Mutants of a minibinder against TusA

The starting design is a helical minibinder of 91 residues that rests its first two helices against the sulfurtransferase TusA. All structures and binding outcomes here are computational estimates, and none has been measured.

Target sequence: MEMKPDLTLDLKGLLCPMPVVKINQAIKNVPIGGIIEAYATDPGVMADIPAWCRSTGNELVTIEKQDKVIRFVVRRLK

Starting design: NHYSATIALLFRLLVRYLKRILKKVAGKSEKERLRIVRKYIRDSKEALVVMAKEMTEKEFNEKVEKQDVPEPYKRELMEGFRKTKAEVDAQ

Folding the sequences together gives this model.
């Protein structure tokens, strides 16, 4: 089943800590239960986004790396 | 400590990338390393603003002092935050 995101973020080219700053700002602009899809290239995102989800109580729906691009999907729970 | 887990995460990420930069530029002169670190701190302004809304200068400096980072770069971090904190507090 495909989820339609409420926001899609292009975070490619942004280096640590900026992808986390951007998702933290963006999550406030979707409703609770809302979905953000994002694309990044900083390899640190593979660890940083799961850590951010844990620290904020939001759901990590998926995170995957294909070549140099990391795609992740988070759901706002709070 | 009166800052959120998210702010603590941002701090750890800021320092982690600084350490990666320092490894990458280890073969450069001290002047060049400082120039590169200063640029990184300028480029990280938005992150510093987010942290400054929840952290005091004392709290930030105490966390920096605990890091395994050479003193000149610790000073650059603390100065970048001090300037940012002053701007945030003036708003």
């Amino acid at each position: 089943m495909e989820m339609k995101p409420d926001l899609t973020l292009d975070l490619k080219g942004l280096l640590c800590p900026m992808p986390v700053v951007k998702i933290n700002q963006a999550i406030k602009n979707v409703p609770i239960g809302g979905i953000i899809e994002a694309y990044a290239t900083d390899p640190g995102v593979m660890a940083d986004i799961p850590a951010w989800c844990r620290s904020t109580g939001n759901e990590l729906v998926t995170i995957e790396k294909q070549d140099k691009v990391i795609r992740f999907v988070v759901r706002r729970l709070k | 400590n009166h800052y959120s887990a998210t702010i603590a995460l941002l701090f750890r990420l800021l320092v982690r990338y600084l350490k990666r930069i320092l490894k990458k530029v280890a073969g450069k002169s001290e002047k060049e390393r400082l120039r590169i670190v200063r640029k990184y701190i300028r480029d990280s302004k938005e992150a510093l603003v987010v942290m400054a809304k929840e952290m005091t200068e004392k709290e930030f400096n105490e966390k920096v002092e605990k890091q395994d980072v050479p003193e000149p770069y610790k000073r650059e971090l603390m100065e970048g935050f001090r300037k940012t904190k002053a701007e945030v507090d003036a708003q």

Along binder helix 1, T6 hydrogen-bonds to target S55 and touches T56, L9 lies against target A51 and W52, and L10 covers target V20 and V21. Binder L13 sits among target C16, P17, V20 and D48, binder R16 forms a salt bridge with that same D48, and binder Y17 leans on the target loop at L15 and C16. From helix 2, E46 rests on target M18, pairs with K22 and hydrogen-bonds to Q25. This design is the current lead, and each mutant is built on and compared with the lead of the moment.

For this binder, R to K at position 16 with E to G at position 46 is predicted to be binding-neutral. Lysine keeps the positive charge and the bridge to target D48. Glycine gives up the polar links to target K22 and Q25, so these are either dispensable or offset by shifts such as a new hydrogen bond from binder Y17 to target D48.

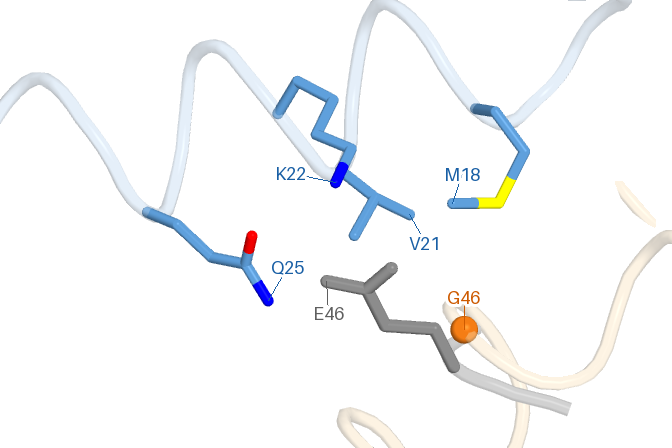
E to G at position 46, with the old side chain gray, the new residue orange, and target M18, V21, K22 and Q25 blue. Each close-up shows one of several predicted models, with close polar atoms joined by dashes; the discussion ignores those that don't recur across predictions.

Pairing L to M at position 14 with R to Y at position 16 leaves the modelled interaction about the same. Methionine, like leucine, only grazes target P17. Tyrosine loses the bridge to target D48, while binder Y40 gains a hydrogen bond to the backbone of target C16. The bridge seems replaceable in this setting.

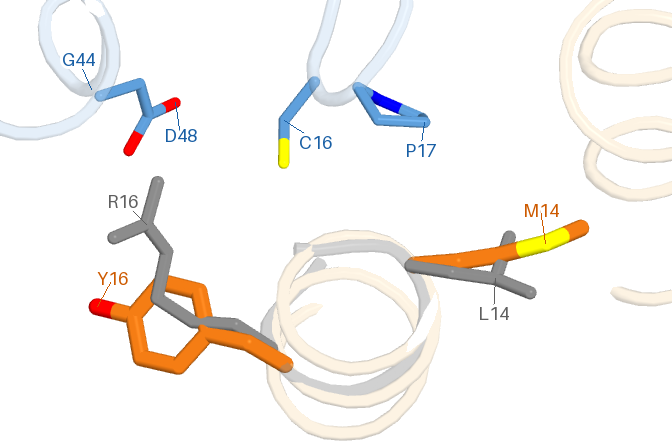
R to Y at position 16 and L to M at position 14, with target C16, P17 and D48.

With L to M at position 13 and Y to W at position 17, predicted affinity is lower than the current lead's. Methionine loses target P17, tryptophan trades target L15 for D42, and binder T6 no longer bonds to target S55. Either new side chain may fit the loop less well.

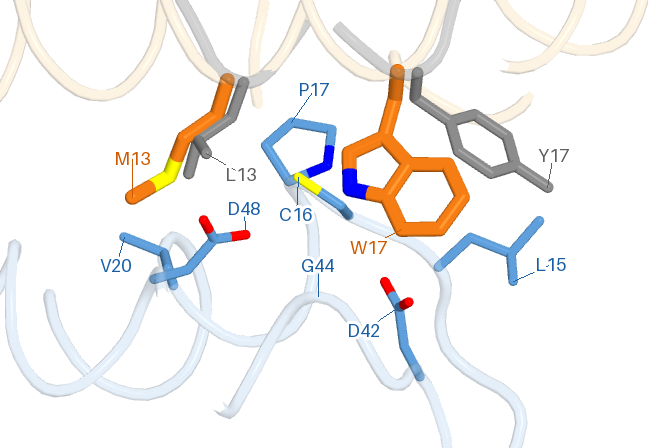
L to M at position 13 and Y to W at position 17, with target L15, C16, P17 and D42.

Computed binding for L to D at position 13 seems weaker than for the current lead. Aspartate loses target V20 and puts a negative charge beside target D48. Repulsion and lost hydrophobic contact probably outweigh a new salt bridge from binder R12 to that target aspartate.

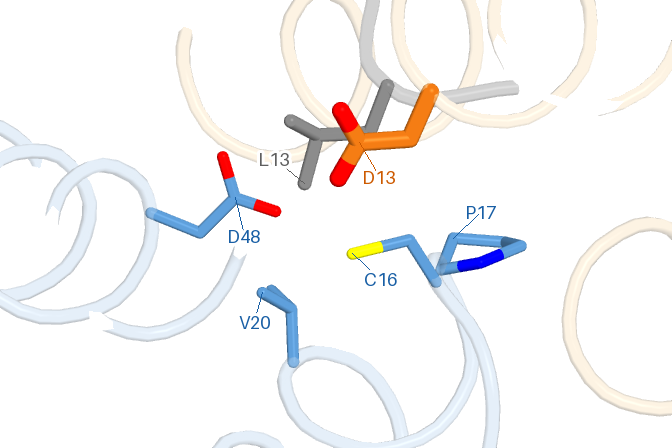
L to D at position 13, with target C16, P17, V20 and D48.

T to N at position 6 together with R to Q at position 16 is expected to hinder binding. Asparagine leaves target S55 and T56 to hydrogen-bond with N24, and neutral glutamine cannot keep the bridge to target D48. The cost cannot be assigned to either alone.

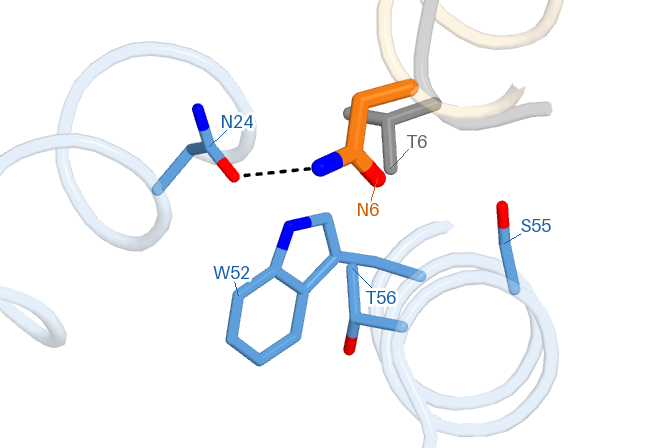
T to N at position 6, with target N24, S55 and T56.

The thing to know about L to W at position 10 is that it greatly weakens the predicted interaction. Leucine fits against target V20 and V21, whereas the mutant has no reliably placed complex. The large indole ring may lack room against this helix, though there are no contacts to confirm it.

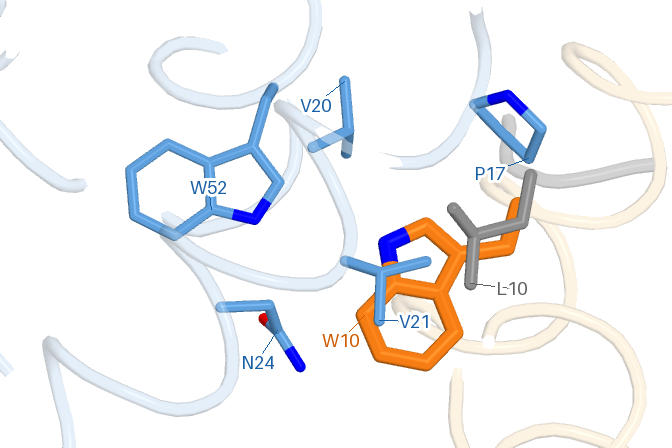
L to W at position 10, with target P17, V20, V21 and W52.

For L to I at position 9 with Y to L at position 17, computed affinity falls below the current lead's. Isoleucine keeps target W52 but shifts from A51 to S55, and the new leucine holds target C16 without L15. Binder T6 also moves its hydrogen bond to target N24, suggesting that branching nearer the backbone at position 9 may reseat this end of the helix.

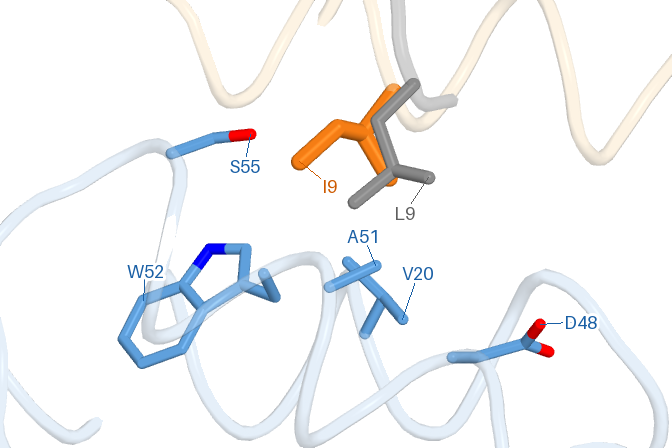
L to I at position 9, with target A51, W52 and S55.

Predicted binding for Y to Q at position 17 is far stronger than for the current lead. Glutamine releases target L15 but stays on C16, binder L14 now settles against target P17, and binder Y40 hydrogen-bonds to the backbone of target C16. A slimmer, polar side chain plausibly lets its neighbours close around the loop. This mutant becomes the current lead.

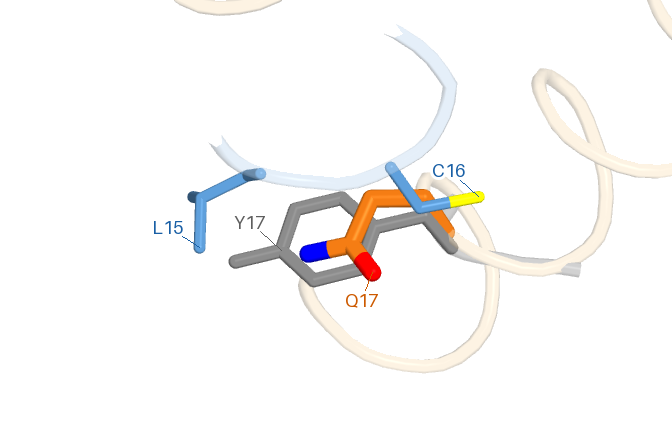
Y to Q at position 17, with target L15 and C16.

For this binder, L to Y at position 13 with A to L at position 47 is predicted to hinder binding severely. The new leucine on helix 2 reaches target P17, but tyrosine loses target V20 and D48. Binder L9, L14 and R16 also part from target W52, P17 and D48, respectively, as though the added bulk displaces helix 1.

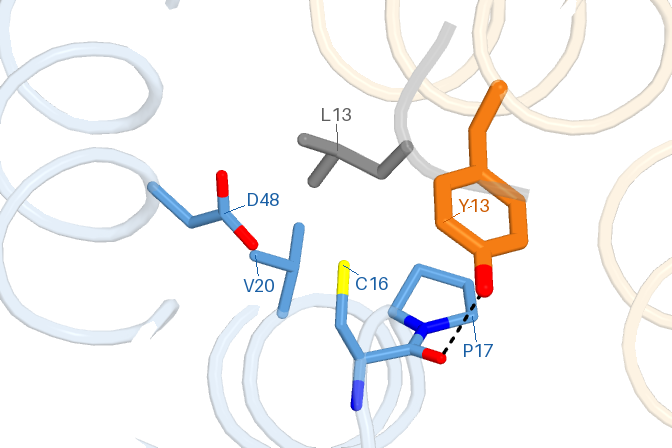
L to Y at position 13, with target C16, P17, V20 and D48.

Combining L to V at position 9 with R to A at position 16 sharply weakens the modelled interaction. Valine keeps target W52 but not A51, and alanine cannot pair with target D48. Binder L13 and Y40 lose their hold on the target loop too, so shortening both side chains appears to loosen the wider interface.

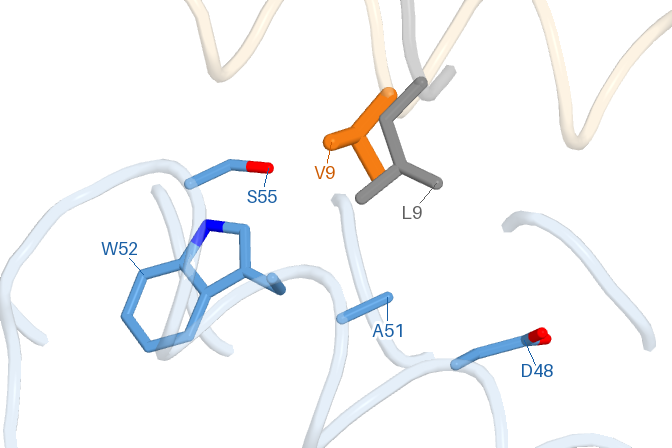
L to V at position 9, with target A51 and W52.

With V to P at position 50, expected affinity is similar to the current lead's. Valine on helix 2 only brushes target V21 and Q25, and proline makes no lasting contact. Proline tends to disturb helices, and binder L10 loses target V21 while binder Y40 loses its backbone bond, so the contacts do not fully explain the tolerance.

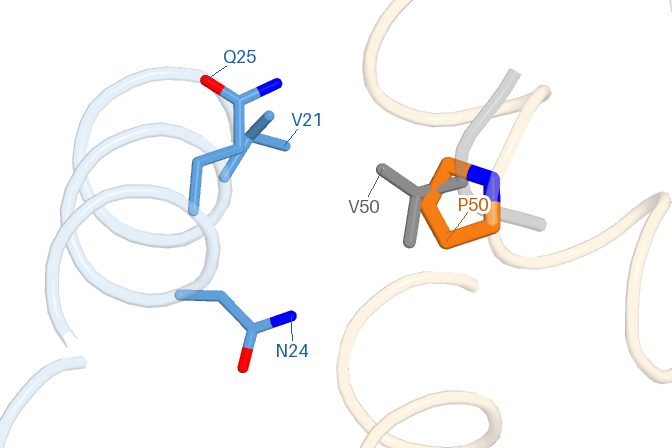
V to P at position 50, with target V21, N24 and Q25.

Computed binding for R to F at position 20 with Y to I at position 40 seems level with the current lead. The arginine lies at the fringe, near target D42 and P43, and neither replacement engages the target. The hydrogen bond to the backbone of target C16 goes without evident net cost.

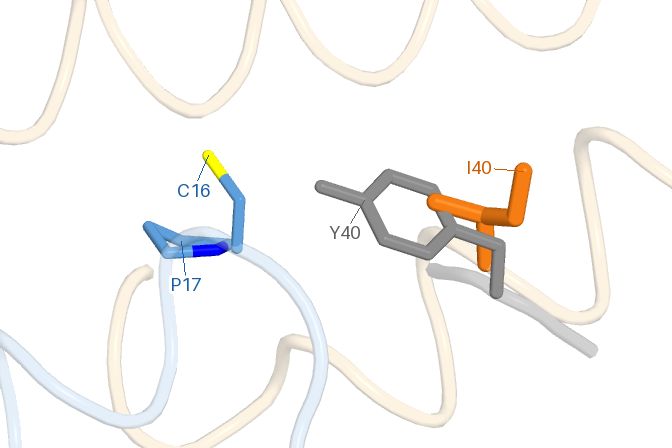
Y to I at position 40, with target C16 and P17.

R to H at position 16 alongside E to W at position 46 is expected to hinder binding greatly. The pair removes the charged partners of target D48 and K22, and no dependable binding arrangement emerges. Losing both salt bridges, or crowding target M18 with tryptophan, could be responsible.

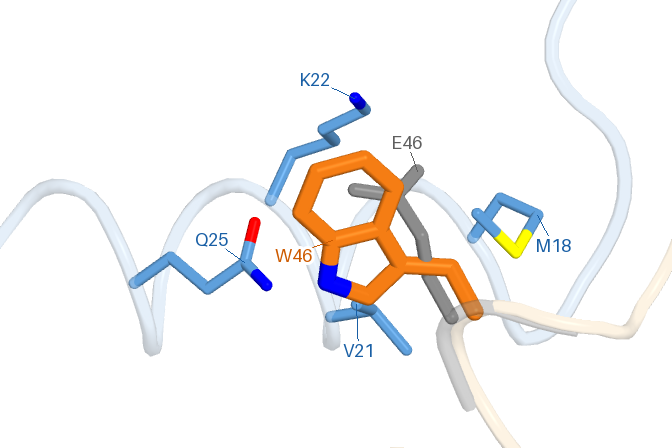
E to W at position 46, with target M18, K22 and Q25.

The thing to know about R to Y at position 16 with A to F at position 47 is that the predicted interaction is far weaker. The alanine sits just within reach of target P17, M18 and V21, and the mutant cannot be placed with confidence. Tyrosine at position 16 is tolerated in an earlier pairing, so crowding by phenylalanine is the likelier cause, although the lead has since changed.

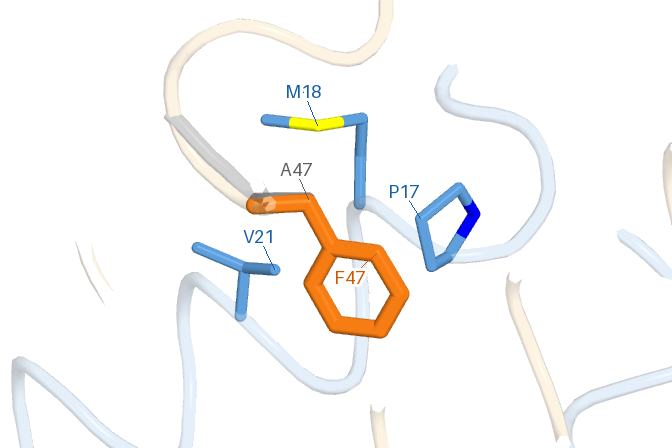
A to F at position 47, with target P17, M18 and V21.

For Y to Q at position 40 with V to M at position 50, computed affinity is higher than the current lead's. Glutamine preserves the bond to the backbone of target C16, and the longer methionine lies against target V21 and N24, though binder L13 slips off target C16. The added reach from helix 2 may explain the gain, but neither mutation is tested alone. Both pass into the current lead.

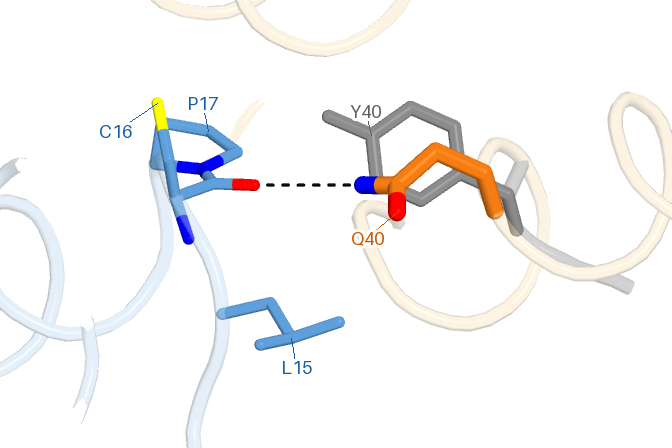
Y to Q at position 40, with target L15, C16 and P17.

Modelled binding for T to V at position 6 with I to V at position 7 seems stronger than for the current lead. Binder V6 gives up the hydrogen bond to target S55 and only skims N24, W52 and T56, while position 7 has no persistent contact before or after. The contacts do not explain the improvement. Both mutations are carried forward.

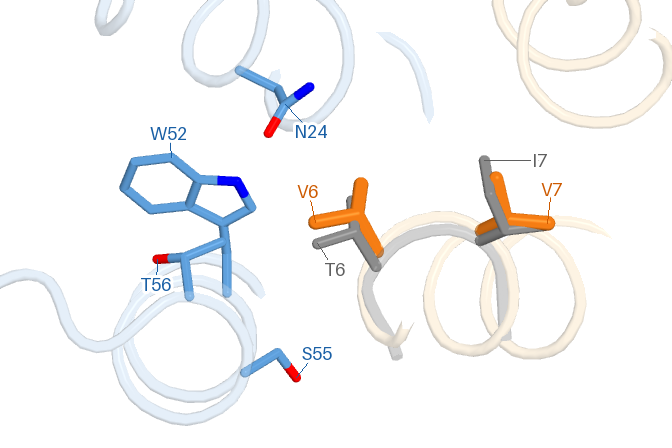
T to V at position 6 and I to V at position 7, with target N24, W52, S55 and T56.

For this binder, Q to L at position 40 is predicted to be binding-neutral. The leucine side chain cannot hydrogen-bond to target C16 and scarcely meets it, again suggesting that this bond contributes little. The current lead keeps glutamine.

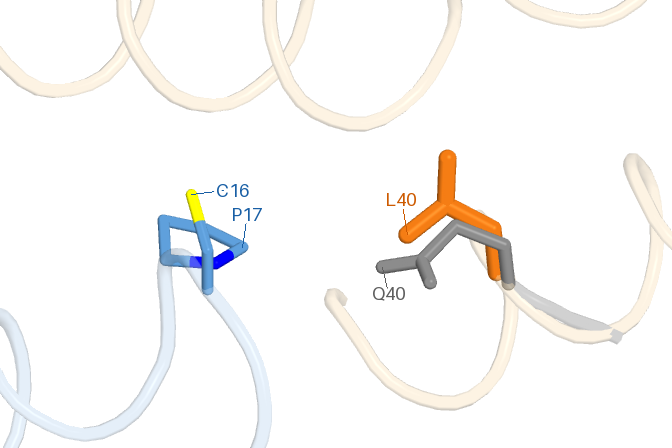
Q to L at position 40, with target C16 and P17.

Q to A at position 17 weakens the computed interaction. Both residues touch target C16, so the contacts offer no clear reason. Alanine may simply cover less of the loop or lack a useful polar tip.

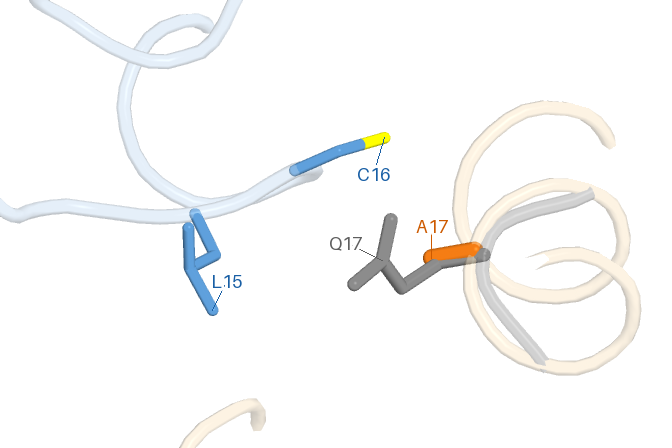
Q to A at position 17, with target L15 and C16.

With Q to Y at position 17 and E to D at position 59, predicted affinity is far below the current lead's. Tyrosine regains target L15, but binder Q40 loses its bond to target C16. Position 59 on helix 3 stays off the target, so the ring is the probable cause, in line with the earlier single mutation in the opposite direction.

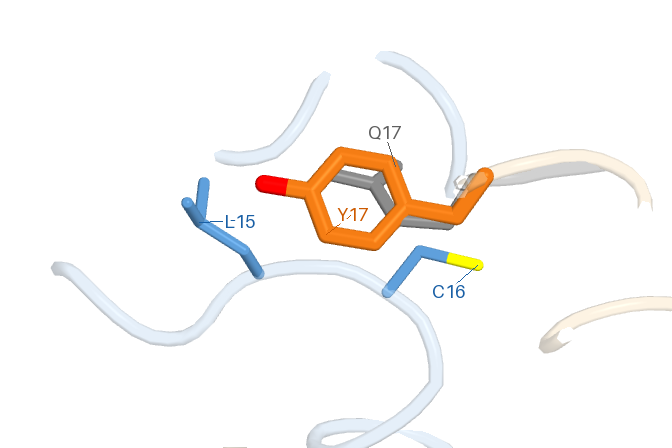
Q to Y at position 17, with target L15 and C16.

The best design overall carries T to V at position 6, I to V at position 7, Y to Q at positions 17 and 40, and V to M at position 50. It is predicted to bind far better than the start, with a confidently modelled interface.

Final design: NHYSAVVALLFRLLVRQLKRILKKVAGKSEKERLRIVRKQIRDSKEALVMMAKEMTEKEFNEKVEKQDVPEPYKRELMEGFRKTKAEVDAQ

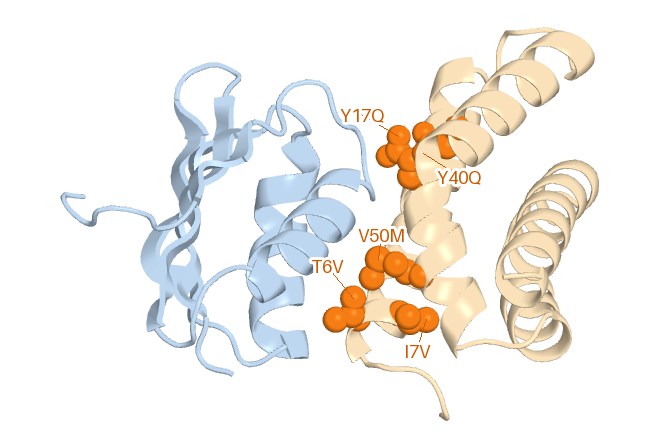
The final complex, with the target pale blue, the binder pale orange and side chains that differ from the start as orange spheres.

Against TusA, the predictions favor a row of leucines on binder helix 1: L9 on target A51 and W52, L10 on target V20 and V21, and L13 on target P17, V20 and D48. Beside target C16, they prefer glutamine at binder position 17 over alanine and, by a wide margin, over tyrosine. Binder R16 and E46 complement target D48 and K22; each bridge is lost in some mutant without net cost, but most mutants lacking a positive charge at position 16 fare worse, always with a second mutation present. Binder M50 is favored together with Q40, and V6 together with V7, although position 40 accepts varied side chains. The predictions argue against a negative charge at binder position 13, large rings at positions 10 and 17, and, on evidence from paired mutations only, β-branched residues at position 9 or added bulk at positions 13, 46 and 47.